# Side-chain recognition between a minibinder and a NUDIX hydrolase

The target was a NUDIX hydrolase from Actinomycetes.

Target sequence: MMILIAGPYRSGTGDDPELMAANLARLEEAAWPIFQAGHVPMIGEWVALPVLRGAGPERADEIFYPTARRLLQHCDAVLRLPGESTGADQDVKIAQERGIPVYYDLAEIPA

Starting binder sequence: SRMSDEDFEQFVKYVYAIRMYEVEKAANGGKHSDNFPYSEEEMKEIEKKYMELFKEFMAEEDQ

Backbone model:
């Protein structure tokens, strides 16, 4: 399966680069267990950030949300990590609309 | 129209390579490391191909 890891990135950070980097690292901590279970990890920020650096931070919503929506067309599931995140809540809503599973713990993901 | 499965698979490989390159450069003073699997020239080509596929990806219609 391709599994989108959804969770906080910008939420609660005040756009502080160090706090956002810590959030991304937290998302990435789930990637190895997903790979070990025989799946393909995906994080929307991996796709959006190279483009955002060229576009500037004020365009973040123009890039992050369409990127996540299009990625979910290719994903088989979502892993929702804890923490408040409007973006991750939208990812879960899209997953539910498409009828793909949403997991809330790594242990729920089939191997 | 939708990306082919082959183009999307290649796109994902570029996504991974670019993220790892940014991590490696951040650990190396913002510069390419000789320990990275791709040369600086190869990474410039990968970034160019990534942007071509990203345009195709963003042009996909919602389902």
């Amino acid at each position: 399966m391709m599994i989108l890891i959804a969770g906080p990135y910008r939420s609660g950070t005040g756009d502080d680069p160090e706090l956002m980097a810590a959030n991304l690292a937290r998302l990435e901590e789930a990637a190895w267990p997903i790979f070990q279970a025989g799946h393909v990890p995906m994080i929307g920020e991996w796709v959006a950030l190279p483009v955002l650096r060229g576009a500037g931070p004020e365009r973040a919503d123009e890039i992050f949300y369409p990127t996540a929506r299009r990625l979910l067309q290719h994903c088989d599931a979502v892993l929702r990590l804890p923490g408040e995140s409007t973006g991750a809540d939208q990812d879960v809503k899209i997953a539910q609309e498409r009828g793909i599973p949403v997991y809330y713990d790594l242990a729920e993901i089939p191997a | 129209s939708r990306m082919s499965d082959e183009d999307f698979e290649q796109f994902v490989k570029y996504v991974y390579a670019i993220r790892m390159y940014e991590v490696e450069k951040a650990a190396n003073g913002g510069k390419h490391s000789d320990n990275f699997p791709y040369s600086e020239e190869e990474m410039k080509e990968i970034e160019k191909k990534y942007m071509e596929l990203f345009k195709e990806f963003m042009a996909e219609e919602d389902q």

All complex structures and all effects on binding were computed predictions, not measurements.

## 1. F8S and I18W

Together, the helix 1 mutations F8S and I18W made a far poorer predicted binder than the starting design, which remained the template, the best design so far. Binder F8 had packed against target M2 and H74, and binder I18 against target P50. The variant could not be placed reliably on the target, so its contacts were unknown. Serine may have left a nonpolar patch uncovered, or tryptophan may have crowded P50, but the two effects could not be separated.

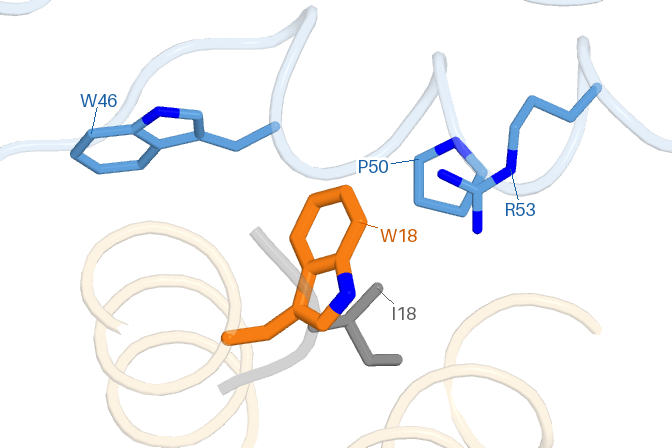
Binder mutation I18W beside target W46, P50 and R53, with the old side chain in gray, the new one in orange and target residues in blue. These views use one predicted model apiece and draw its polar contacts as dashes; the description keeps to bonds found in a majority of the models.

## 2. F57L

F57L, in helix 2, ranked higher and became the template. The phenylalanine had rested on target T67, R70 and L71, and leucine kept R70 and L71. Binder M58 took up the packing on T67 while losing its backbone hydrogen bond to R70, and binder E60 gained a hydrogen bond to target Q73 and packing against H74. The smaller hydrophobic side chain probably allowed its neighbors to settle more closely against the target helix.

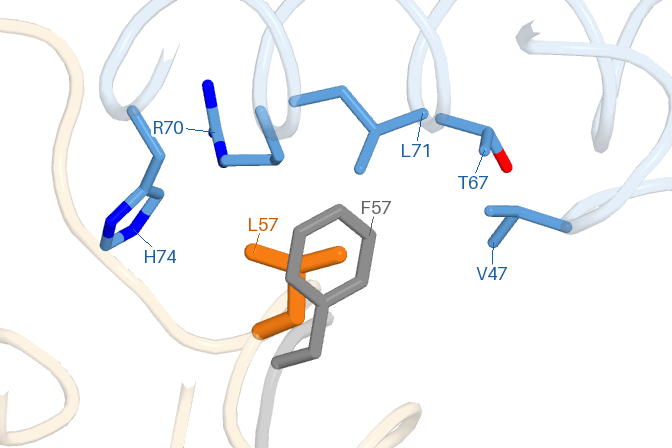
Binder mutation F57L with target V47, T67, R70, L71 and H74.

## 3. R19Y

The helix 1 variant R19Y was a poorer predicted binder and was set aside. In the template, arginine formed a salt bridge with target E28 and lay against target W46. Tyrosine packed on both and hydrogen-bonded to E28, while binder Y16 gained contact with target V40. The extra packing and a neutral hydrogen bond apparently could not replace the pairing of opposite charges.

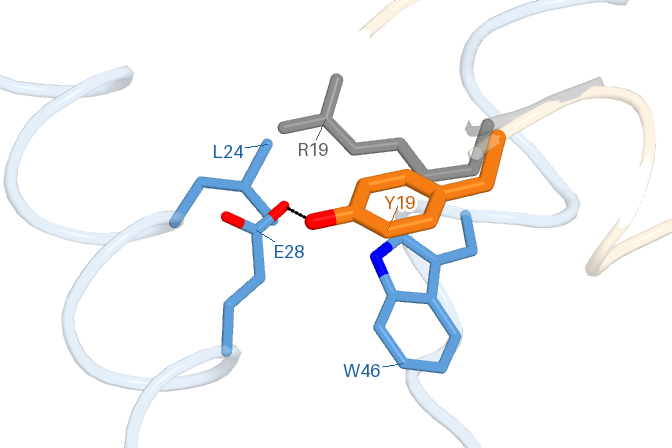
Binder mutation R19Y with target L24, E28 and W46.

## 4. R19I

With R19I at the same position, the design ranked lower, and the template kept its arginine. Isoleucine preserved the packing on target W46 but had no polar group to offer target E28. The missing salt bridge was the likely cost, and a new contact between binder R2 and target H74 did not offset it.

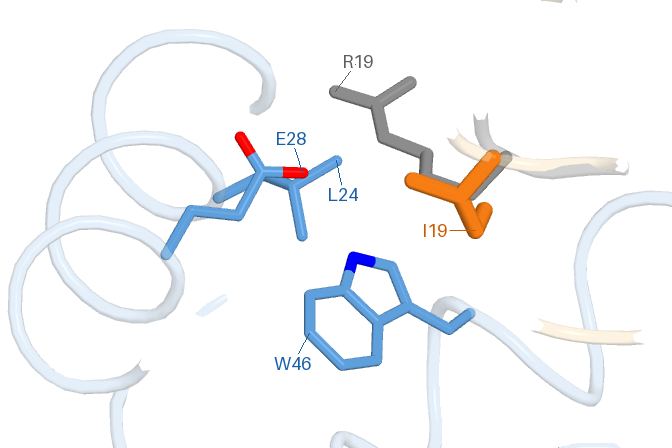
Binder mutation R19I beside target L24, E28 and W46.

## 5. R2K and D62E

Pairing R2K with D62E, in the loops at opposite ends of the binder, left the ranking about the same, and neither was retained. Binder R2 had only grazed target Q73 and H74, whereas lysine hydrogen-bonded to the Q73 backbone and packed on H74. Binder D62 had formed a salt bridge with target R70; the longer glutamate bridged to both R69 and R70 and packed on R70. Meanwhile, binder M58 lost contact with target T67. That loss may have cancelled the gains, or polar contacts at mobile chain ends may have been worth little.

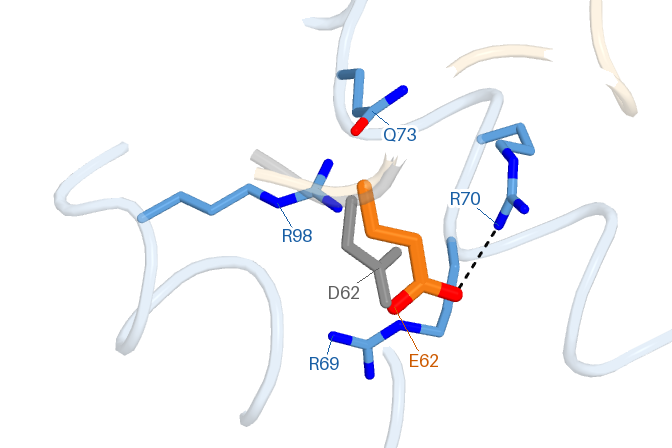
Binder mutation D62E with target R69, R70, Q73 and R98.

## 6. R2K

On its own, R2K ranked about level with the template, which stayed in place. Lysine packed against target H74, which arginine had merely brushed, and binder D62 gained a salt bridge with target R69. Exchanging one long cation for another near the terminus seemed to matter little, with or without D62E.

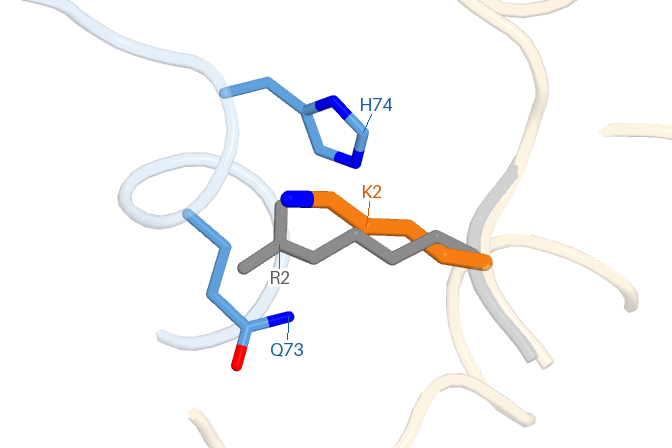
Binder mutation R2K near target Q73 and H74.

## 7. R19L

R19L gave a poorer predicted binder and was not carried forward. Leucine still lay against target W46, but the salt bridge to target E28 was gone. Binder R2 and Y16 gained contacts with target H74 and V40, respectively, and binder M58 lost target T67. Tyrosine, isoleucine and leucine had all kept W46 yet ranked below arginine, which pointed to the positive charge as the feature that mattered.

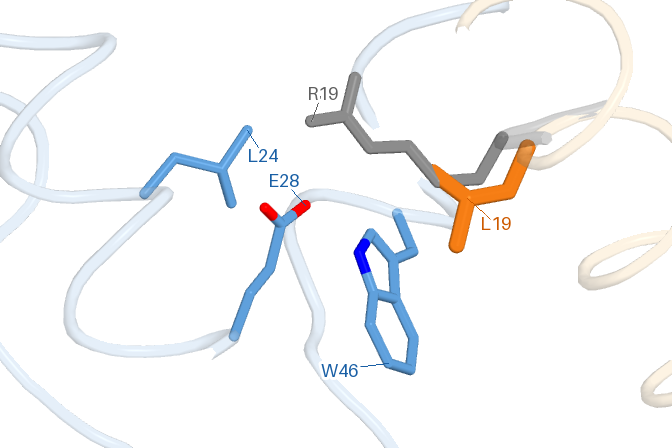
Binder mutation R19L with target L24, E28 and W46.

## 8. I18V and E22I

The helix 1 pair I18V and E22I made no appreciable difference to the ranking, so the template was kept. Valine packed on target P50, with which binder I18 had only marginal contact in this template. Isoleucine at position 22 gave up the glutamate's salt bridge to target R53 and merely skimmed P50 and R53. This bridge therefore looked more dispensable than the one to E28, although valine could have masked its loss.

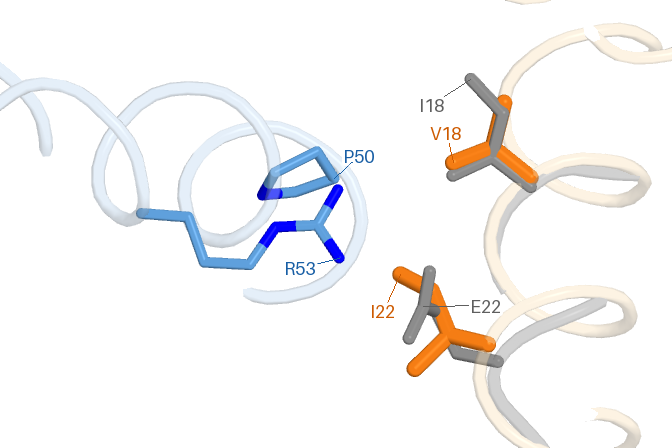
Binder mutations E22I and I18V beside target P50 and R53.

## 9. Y50F

Y50F, in helix 2, produced a better predicted binder and joined F57L in the template. Tyrosine had hydrogen-bonded to the backbone of target V47. Without the hydroxyl, the ring instead packed against target V47, P50 and V51. Elsewhere, binder R2 gained contact with target H74, and binder V12 lost contact with target M2. A hydroxyl must shed water to enter an interface, and this valine and proline surface was probably better served by a wholly nonpolar ring.

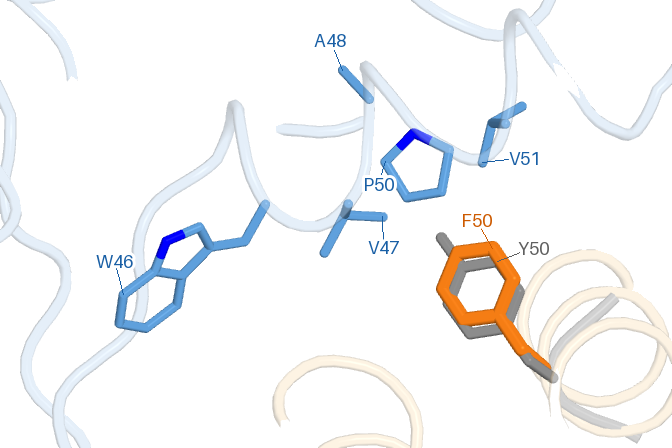
Binder mutation Y50F with target W46, V47, A48, P50 and V51.

## 10. M20A

The ranking was essentially unchanged by M20A, in helix 1, and the mutation was not adopted. Neither methionine nor alanine made a persistent contact with the target, consistent with a position outside the interface. A hydrogen bond from binder R2 to the backbone of target Q73 disappeared without evident cost.

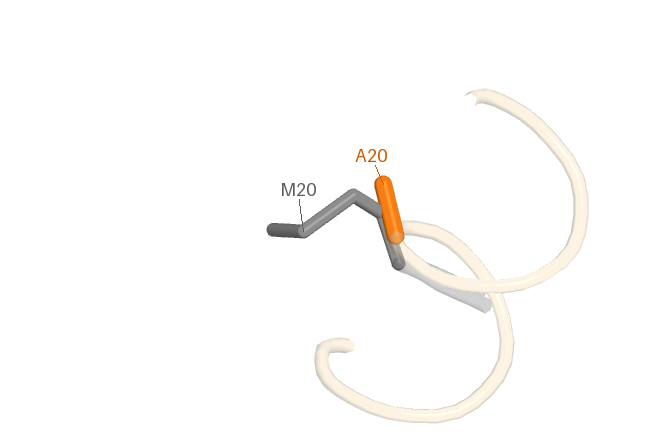
Binder mutation M20A, with no target residue close enough to be drawn.

## 11. F50L

The F50L variant ranked lower, leaving phenylalanine in the template. Where the ring had covered target V47, P50 and V51, leucine made only glancing contact with P50. Binder V12 regained target M2, but binder M58 lost target T67. Hydrophobicity alone thus seemed insufficient at position 50: leucine, which had suited position 57, probably lacked the reach and flat face needed here.

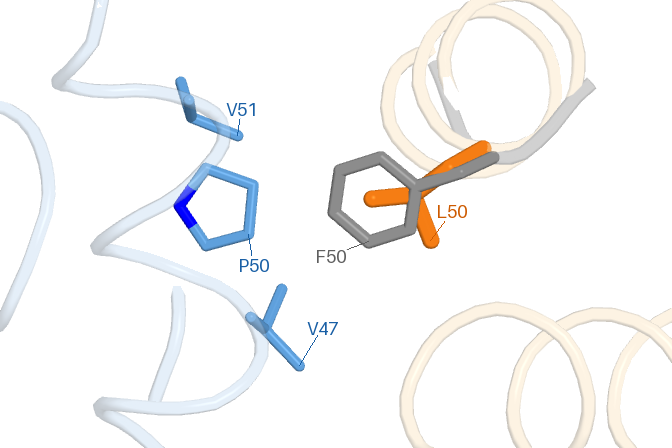
Binder mutation F50L beside target V47, P50 and V51.

## 12. F8W and F54Y

Combining F8W in helix 1 with F54Y in helix 2 yielded a better predicted binder, and both passed into the template. Tryptophan kept the contacts of binder F8 with target M2, L71 and H74 and extended to target M42. Tyrosine kept the packing of binder F54 on target V47, V51 and T67 and added a hydrogen bond to T67. Binder V12 also recovered its contact with target M2.

Either mutation, or both, could have supplied the gain. The larger indole plausibly covered the methionine patch more fully. The hydroxyl at position 54 found a partner while its ring stayed packed, unlike the earlier tyrosine at position 50.

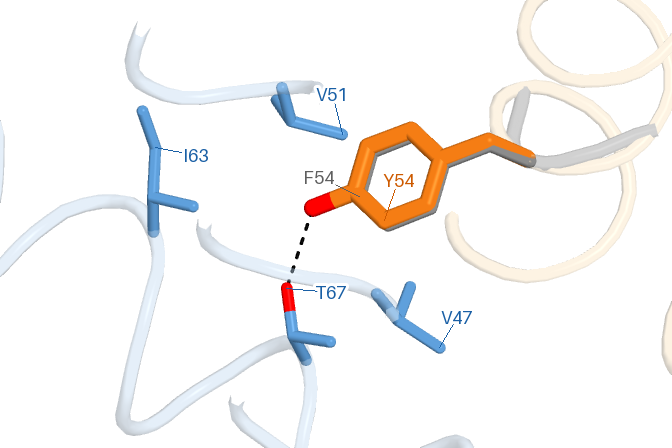
Binder mutation F54Y with target V47, V51, I63 and T67.

## 13. S1M

At the binder's N terminus, S1M ranked lower and was dropped. Neither serine nor methionine held a lasting contact with the target, and the only change elsewhere was new packing of binder M3 on target H74. The contacts did not explain the decline.

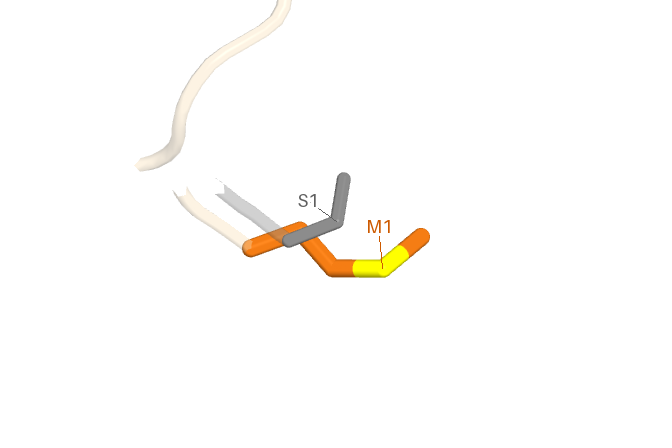
Binder mutation S1M, with no target residue near enough to show.

## 14. M58F

A poorer predicted binder resulted from M58F, in helix 2, so methionine was retained. It had packed against target P66, T67 and R70, whereas phenylalanine packed only on P66 and made a backbone hydrogen bond to R70. A flexible chain could probably follow this helical surface more closely than a rigid ring. The exchange mirrored that seen with F57L, where position 58 lost the same hydrogen bond, gained T67, and the design ranked higher.

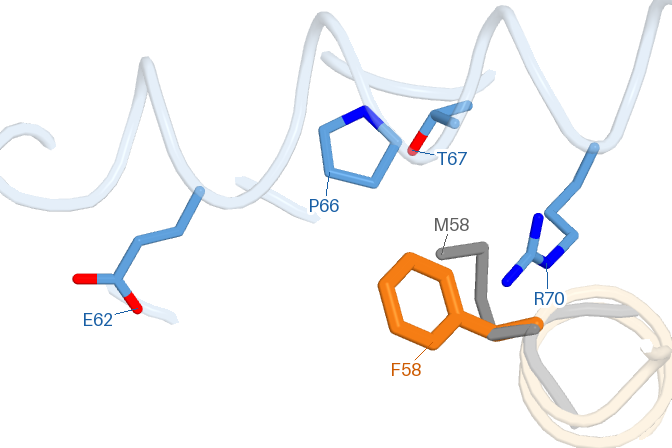
Binder mutation M58F with target E62, P66, T67 and R70.

## 15. N35K

The loop mutation N35K gave a comparable predicted binder, and the template stood. Neither asparagine nor lysine engaged the target consistently, so the added charge apparently had no partner there. Binder V12 lost its packing on target M2 with little consequence.

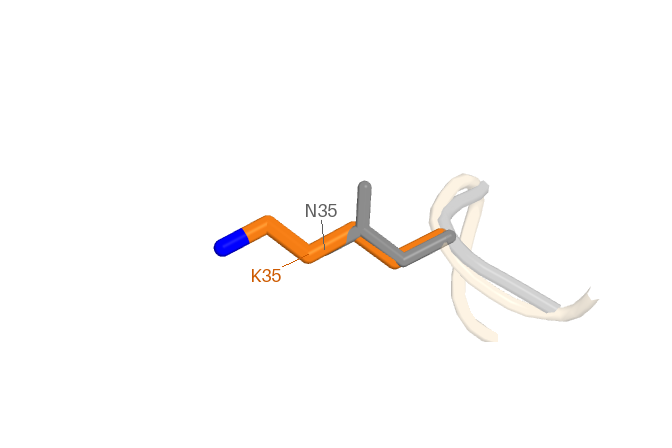
Binder mutation N35K, with no target residue within drawing distance.

## 16. M20A

Made again on the template that now carried W8 and Y54, M20A ranked about the same and was not kept. As before, neither side chain had a stable contact with the target. The agreement between the two backgrounds suggested that this methionine contributed little to recognition.

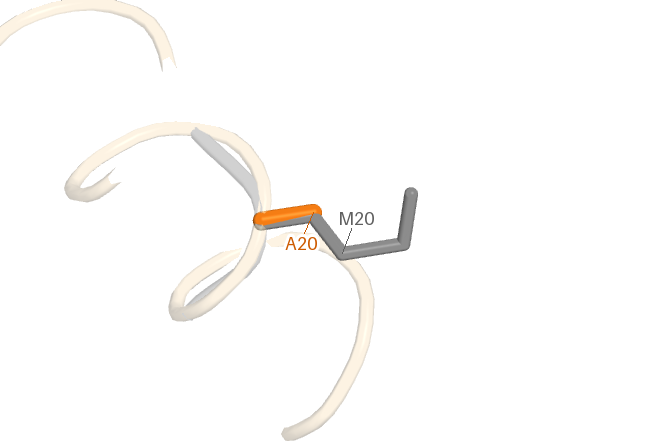
Binder mutation M20A, with no target residue close enough to appear.

## The final design and what the predictions favored

The best design carried F8W, Y50F, F54Y and F57L. It ranked far higher than the starting design, and its interface was predicted with confidence.

Final binder sequence: SRMSDEDWEQFVKYVYAIRMYEVEKAANGGKHSDNFPYSEEEMKEIEKKFMELYKELMAEEDQ

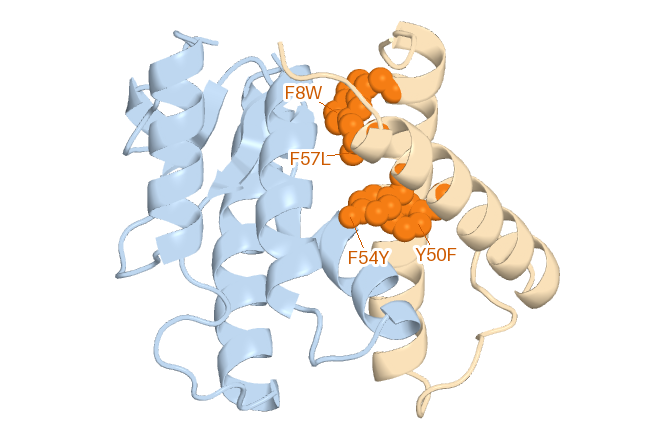
The whole final complex, with the target in pale blue, the binder in pale orange and the side chains that differ from the start as orange spheres.

The predictions favored a broad nonpolar face spread over two binder helices. On helix 1, W8 covered target M2, M42, L71 and H74, while R19 paired with target E28 and lay on W46. Binder F11, V12, V15 and Y16 added packing around target M42, W46 and V47, although they were never varied.

On helix 2, the favored side chains were a nonpolar aromatic ring at position 50 for target V47, P50 and V51, a compact leucine at 57 for R70 and L71, and a flexible methionine at 58 for P66, T67 and R70. Tyrosine at 54, hydrogen-bonded to target T67, was favored in combination with W8. The binder's acidic tail met target R69, R70, Q73 and H74, but extra polar contacts at the chain ends brought no clear gain.

The predictions argued against uncharged replacements for binder R19, tyrosine or leucine at 50, phenylalanine at 57 or 58 and, for unclear reasons, methionine at 1. They weighed most heavily against serine at 8 combined with tryptophan at 18.